# Changing a minibinder's interface with ribosomal protein uS8

The target is uS8, a protein of the small subunit of the bacterial ribosome. Its site combines loops, strands and the end of a helix, with aromatic side chains set among charged ones.

Target sequence: MTDPIADMLTRLRNAVAVKKPEVVLPFSAVKFSIAKLLEAEHYIKKAEKIEITARPHIRVELKYENGRPALNHLKRISKPGQKIYVNKENVPRVLNGFGLAIVSTSKGIMSSQQARQDKVGGELMCEIW

Starting binder, 63 residues: GFLPYYTKEELYEALAQDEAYKRLQERAKGMSQEERVKFSVRNMDELNRLIKEFYEKYKKLLQ

Predicted complex (target, then binder):
């Protein structure tokens, strides 16, 4: 797998398309940080680290409103072969508050809103809305 | 997306001036983030249509 974040987003997208209640992913610190941010921003019900046969995984409990997924649009922006960076002056506002952009910064994985508040730039990982 | 990243900011600025989009934002005014996600899901067809219409308009201007 050449892009684990794109794989994560694809698995989430496929799971919501068939209305699964949850999805289990192989663990990584970056994936888990993204999942916890999705939880904090109310796009999923819960993200937790679990072990299956002594190997760490992430269990993502998906969220639906009237049968429609909260994770409607998931887009990979930065890719291993084509990374996209934003500086502190051009951190985006996705849909003027109806969306979430996730930025990997020196201070950690955070929303674009938090990155603007903290006046840091970084790699634009993905967009959710 | 189908736009370069900086082009999305121009689209969002134009969308912020659209009267239908302004009315959508006024309906969501004061909502918590959790309430806003629910609101977006319930109005996702309208939101997606507005974004697509503005993308097609600005796509031609950016060429």
């Amino acid at each position: 797998m050449t892009d684990p974040i794109a794989d994560m987003l694809t698995r989430l997208r496929n799971a919501v398309a068939v209305k699964k209640p949850e999805v289990v992913l192989p663990f990584s610190a970056v994936k888990f940080s993204i999942a916890k941010l999705l939880e904090a921003e109310h796009y999923i019900k819960k993200a937790e680290k679990i072990e299956i046969t002594a190997r760490p995984h992430i269990r993502v409990e998906l969220k639906y409103e009237n049968g429609r997924p909260a994770l409607n649009h998931l887009k990979r922006i930065s890719k291993p072969g084509q990374k996209i960076y934003v500086n502190k002056e051009n951190v985006p506002r996705v849909l003027n508050g109806f969306g979430l952009a996730i930025v990997s910064t020196s201070k950690g994985i955070m929303s674009s809103q938090q990155a603007r508040q903290d006046k840091v730039g970084g790699e634009l990982m993905c967009e959710i809305w | 997306g189908f736009l370069p990243y900086y082009t999305k900011e121009e689209l969002y600025e134009a969308l912020a001036q659209d009267e239908a989009y302004k009315r959508l934002q006024e309906r969501a005014k004061g909502m918590s983030q959790e309430e806003r996600v629910k609101f977006s899901v319930r109005n996702m067809d309208e939101l997606n249509r507005l974004i697509k219409e503005f993308y097609e308009k600005y796509k031609k201007l950016l060429q």

The binder's first helix lies along the target loop running from Pro92 to Phe98, while its second reaches target His42, Tyr43, Arg68 and Trp129. All structures and outcomes here are computed, not measured. Each mutant is compared with the parent, the best design so far, and every mutation is in the binder.

## 1. Position 45

Changing aspartate 45 to glutamate leaves predicted binding about the same. Both acids form a salt bridge with target Arg68, so this second-helix position appears to tolerate the extra length. The starting design remains the parent.

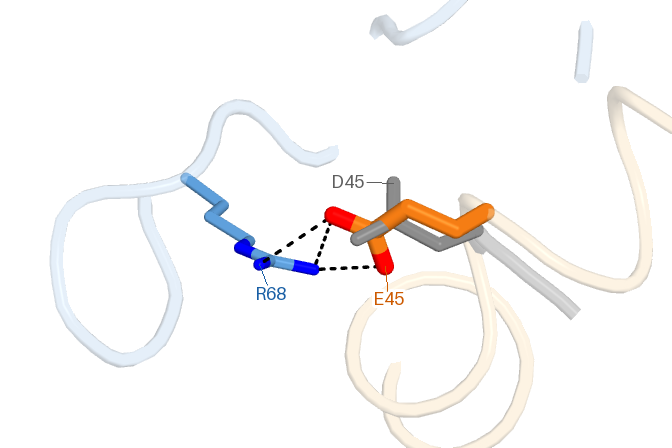
Aspartate 45 to glutamate beside target Arg68, with the old side chain gray, the new one orange and target residues blue. Only one of the repeated predictions is pictured each time, with dashes for its possible hydrogen bonds; some don't hold up in repeat predictions, and the text doesn't count them.

## 2. Positions 12, 25 and 48

Tyrosine 12 to tryptophan, glutamine 25 to glutamate and asparagine 48 to methionine together barely alter computed binding. The binder shifts, and Trp12 keeps target Arg93 but loses Val94 and Leu95. Glu25 gives up the hydrogen bond to the target's Asn96 backbone, while Met48 preserves contact with target Trp129.

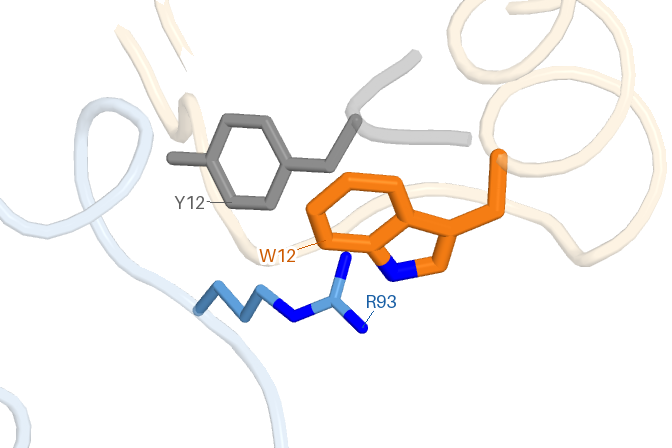
Tyrosine 12 to tryptophan near target Arg93, with the old binder laid onto the new pose.

## 3. Position 8

With lysine 8 changed to proline, predicted affinity holds steady. The salt bridge from the first helix to target Glu127 disappears, which suggests that it contributes little.

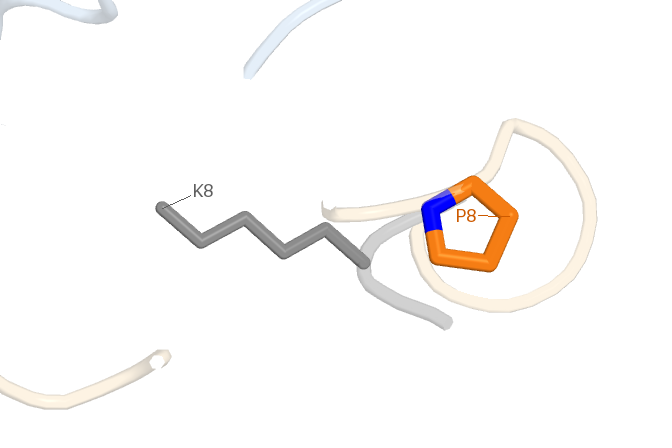
Lysine 8 to proline, with the old binder laid onto the new pose and no target residue close enough to draw.

## 4. Positions 1, 8 and 34

Predicted binding is essentially unchanged by glycine 1 to alanine, lysine 8 to aspartate and glutamate 34 to aspartate. Neither Ala1 nor Asp8 holds a lasting target contact. On the second helix, Asp34 stays against target His42 and gains a salt bridge with target Lys63.

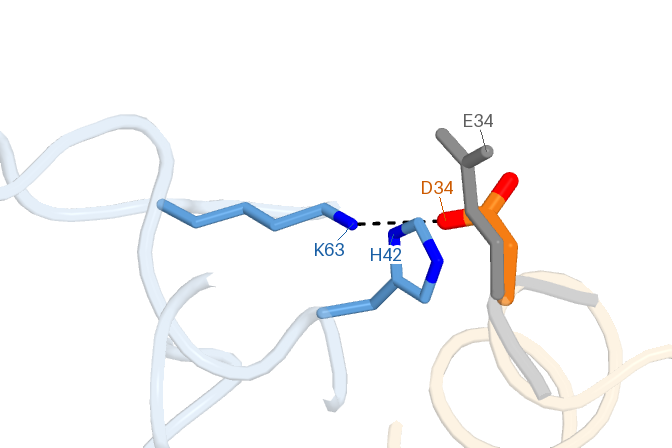
Glutamate 34 to aspartate with target His42 and Lys63.

## 5. Positions 34, 36 and 39

Combining glutamate 34 to aspartate, arginine 36 to glutamate and phenylalanine 39 to isoleucine is predicted to impair binding severely. The complex can no longer be modelled reliably. Asp34 is tolerated in mutant 4, so suspicion falls on replacing Arg36 and Phe39, which both rest against target Phe98 in the parent.

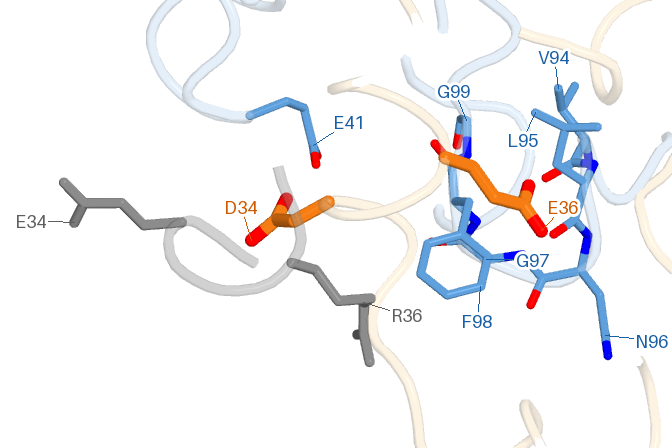
Arginine 36 to glutamate and glutamate 34 to aspartate, laid onto the parent's pose, with target Glu41 and Val94 through Gly99.

## 6. Position 37

On changing valine 37 to threonine, predicted affinity falls sharply, and the binder's placement becomes uncertain. Val37 sits against target His42 and Tyr43. Threonine has nearly the same shape but exchanges a methyl for a hydroxyl, so this spot probably needs a nonpolar surface.

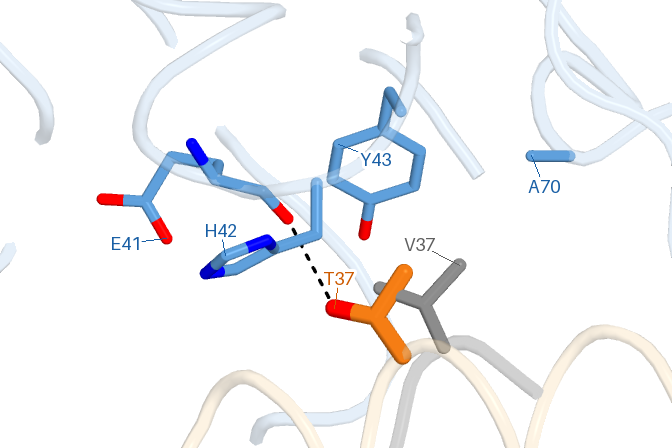
Valine 37 to threonine among target Glu41, His42, Tyr43 and Ala70.

## 7. Position 12

Tyrosine 12 to lysine has little effect on the modelled interaction. The tyrosine lies along target Arg93, Val94 and Leu95, whereas the lysine only grazes target Glu89. The binder repositions, and a new backbone hydrogen bond from its Val41 to target Arg68 may help compensate.

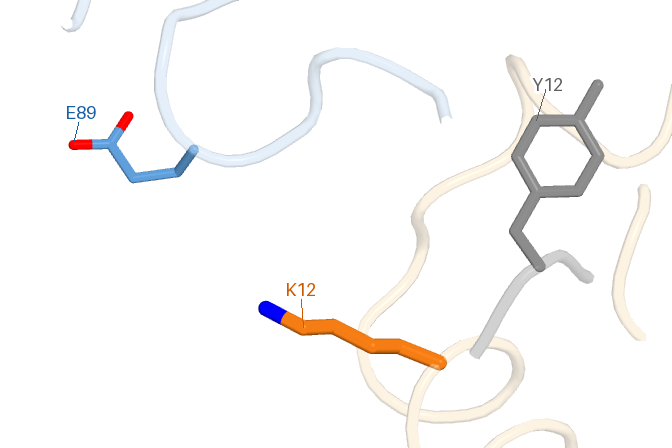
Tyrosine 12 to lysine near target Glu89, with the old binder laid onto the new pose.

## 8. Positions 25 and 48

Computed binding stays roughly level with glutamine 25 to tyrosine and asparagine 48 to glutamine. Tyr25 leans on target Asn96, replacing the glutamine's hydrogen bond and its contact with target Phe98. Gln48 still meets target Trp129.

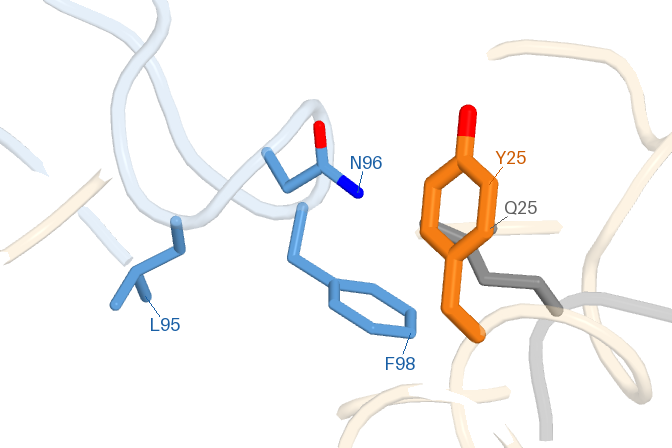
Glutamine 25 to tyrosine with target Leu95, Asn96 and Phe98.

## 9. Position 12

Mutating tyrosine 12 to asparagine makes no clear difference to predicted affinity. The smaller side chain leaves the interface, the binder shifts, and its Arg42 pairs with target Glu65. The ring at position 12 thus seems dispensable.

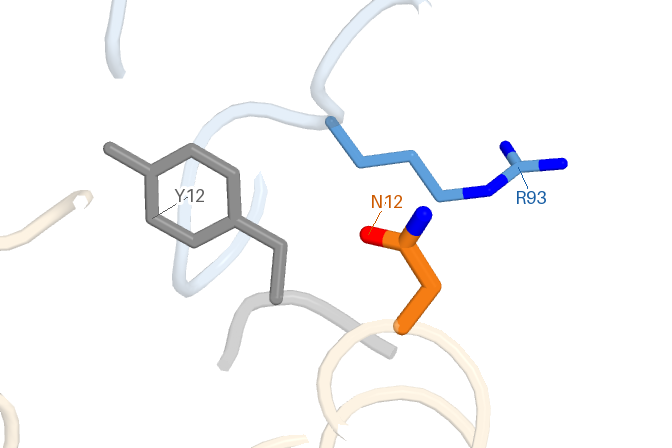
Tyrosine 12 to asparagine near target Arg93, with the old binder laid onto the new pose.

## 10. Positions 12, 41 and 51

With tyrosine 12 to methionine, valine 41 to aspartate and isoleucine 51 to valine, computed binding goes down steeply. No dependable arrangement emerges. Since position 12 accepts varied residues, the other mutations are likelier causes. Binder Val41 contacts target Glu65, Arg68 and Ala70, where an acid might be repelled by Glu65. Shortening Ile51 could loosen its fit against target Leu95 and Trp129.

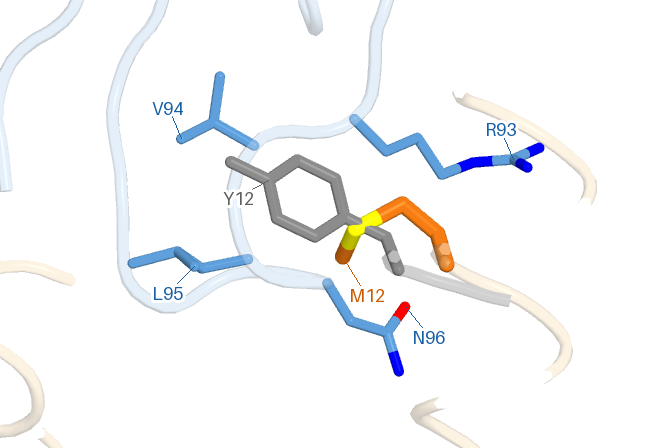
Tyrosine 12 to methionine, laid onto the parent's pose, with target Arg93 through Asn96.

## 11. Positions 33 and 34

Glutamine 33 to tyrosine with glutamate 34 to leucine makes the modelled interaction much weaker. The binder finds no convincing position. In the parent, Gln33 hydrogen-bonds to the backbone and side chain of target Glu41, and Glu34 touches target His42. A bulky ring is unlikely to reproduce the amide's bonds, although either mutation could be responsible.

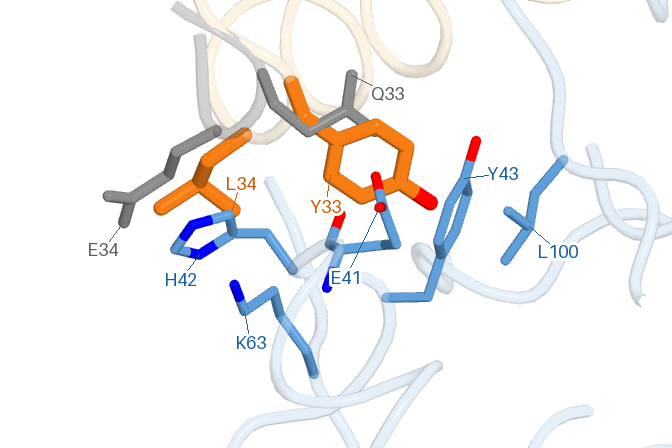
Glutamine 33 to tyrosine and glutamate 34 to leucine, laid onto the parent's pose, with target Glu41, His42, Tyr43, Lys63 and Leu100.

## 12. Positions 40 and 51

Predicted binding is greatly reduced by serine 40 to aspartate and isoleucine 51 to valine. The modelled placement is unreliable. Ser40 lies at the edge of target Phe98, where a charge may be costly to bury. Val51 also appears in mutant 10, but is never tested alone.

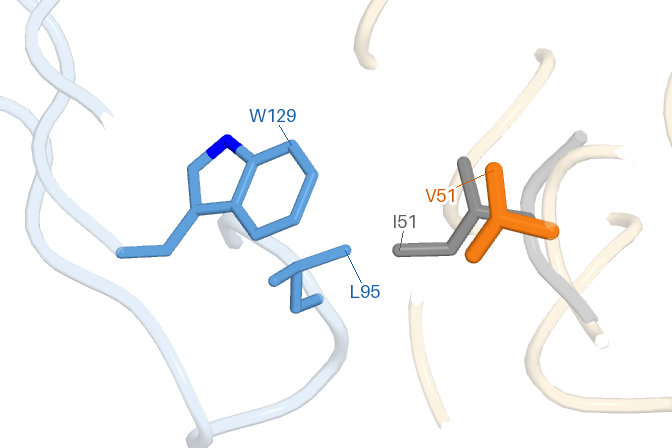
Isoleucine 51 to valine, laid onto the parent's pose, with target Leu95 and Trp129.

## 13. Positions 25 and 40

Glutamine 25 to arginine with serine 40 to glutamine is predicted to improve binding. Arg25 retains the hydrogen bond to the target's Asn96 backbone and lies against both Asn96 and Phe98. Gln40 reaches farther than serine, touching target Phe98 and hydrogen-bonding to its backbone. Either may supply the gain, and both pass into the new parent.

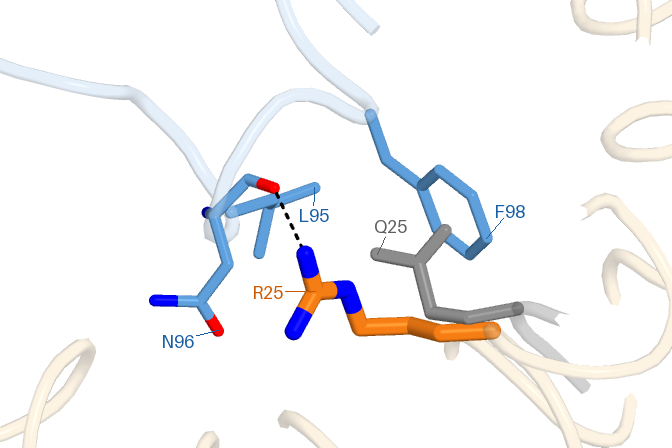
Glutamine 25 to arginine with target Leu95, Asn96 and Phe98.

## 14. Position 25

When arginine 25 changes to glutamate, predicted affinity falls. Glu25 still touches target Phe98 but loses the Asn96 bond, plausibly because a carboxylate cannot donate to a backbone carbonyl. Mutants 2 and 8 lose this bond without a clear penalty, so its value seems to depend on context. The parent keeps Arg25.

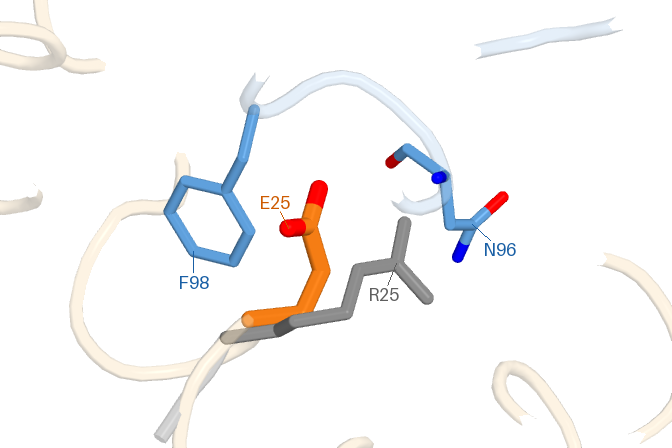
Arginine 25 to glutamate with target Asn96 and Phe98.

## 15. Positions 18, 24 and 48

The modelled interaction gets stronger with aspartate 18 to asparagine, leucine 24 to phenylalanine and asparagine 48 to lysine. Phe24 replaces leucine against target Phe98, perhaps offering a better aromatic fit. Position 48 trades a hydrogen bond to target Asn72 for contact with Trp129, while Asn18 has no stable target partner. Their contributions cannot be separated, and all three are carried forward.

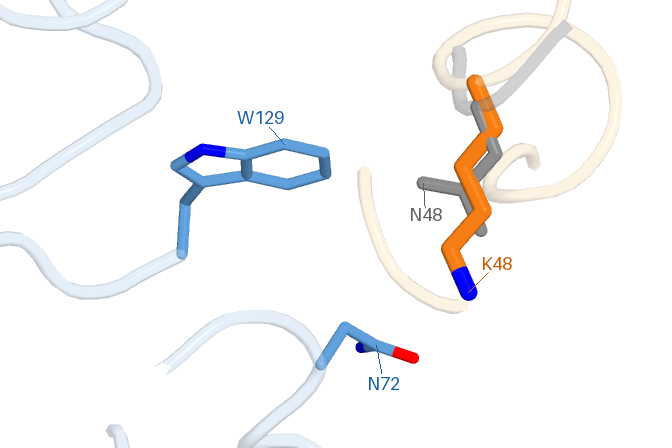
Asparagine 48 to lysine with target Asn72 and Trp129.

## 16. Position 47

Leucine 47 to tyrosine greatly reduces predicted binding. The leucine fits against target Trp129, but the tyrosine loses that contact and only brushes target Leu95. Binder Tyr12 and Arg25 also lose contacts with target Asn96, suggesting that the larger, more polar ring disturbs its surroundings. Leu47 stays.

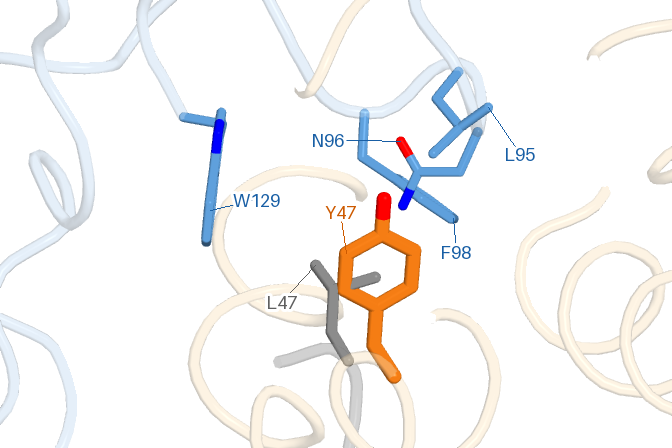
Leucine 47 to tyrosine among target Leu95, Asn96, Phe98 and Trp129.

## 17. Position 21

With tyrosine 21 changed to glycine, computed binding goes up. The mutation removes a hydrogen bond to the target's Leu95 backbone and contact with Phe98. However, the binder shifts, bringing its Gln17 against target Leu95 and letting its Asn18 hydrogen-bond to target Asn96. Removing the ring may allow the first helix to settle more favorably. This mutant becomes the parent.

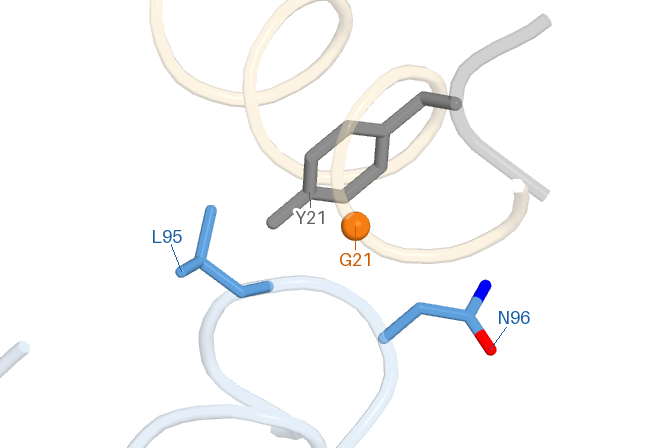
Tyrosine 21 to glycine near target Leu95 and Asn96, with the old binder laid onto the new pose.

## The final design

Mutant 17 is the best overall, with a confidently modelled interface and far better predicted binding than the start. It carries Asn18, Gly21, Phe24, Arg25, Gln40 and Lys48.

Final sequence: GFLPYYTKEELYEALAQNEAGKRFRERAKGMSQEERVKFQVRNMDELKRLIKEFYEKYKKLLQ

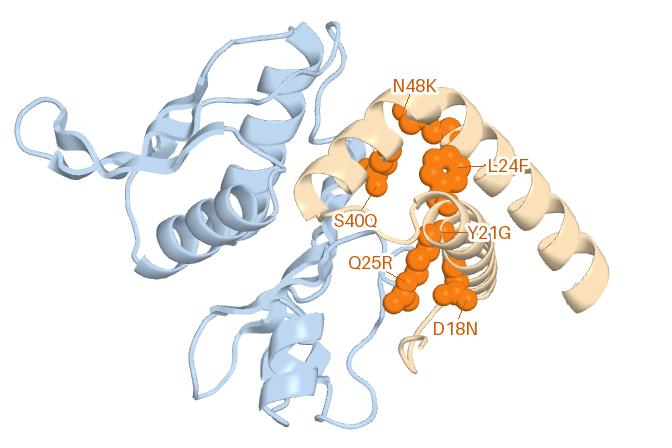
The final complex, with the target pale blue, the binder pale orange and side chains that differ from the start as orange spheres.

## What the target wants

The predictions favor surrounding target Phe98 with aromatic or long side chains, here binder Phe24, Arg25, Arg36, Phe39 and Gln40. Target Asn96 suits hydrogen-bonding partners at binder positions 18 and 25, with glycine preferred to tyrosine at 21 in this setting. Target Trp129 takes aliphatic neighbors in binder Met44, Leu47 and Ile51.

Elsewhere on the second helix, the favored design keeps nonpolar valines at 37 and 41, an amide at 33 for target Glu41, and an acid at 45 for target Arg68. Binder positions 8 and 12 tolerate considerable variety.

The clearest mutations to avoid are threonine at 37, tyrosine at 47 and glutamate in place of Arg25. Acids at 36, 40 or 41, isoleucine at 39, valine at 51, and Tyr33 with Leu34 also warrant caution, though their predicted losses come only from combined mutations.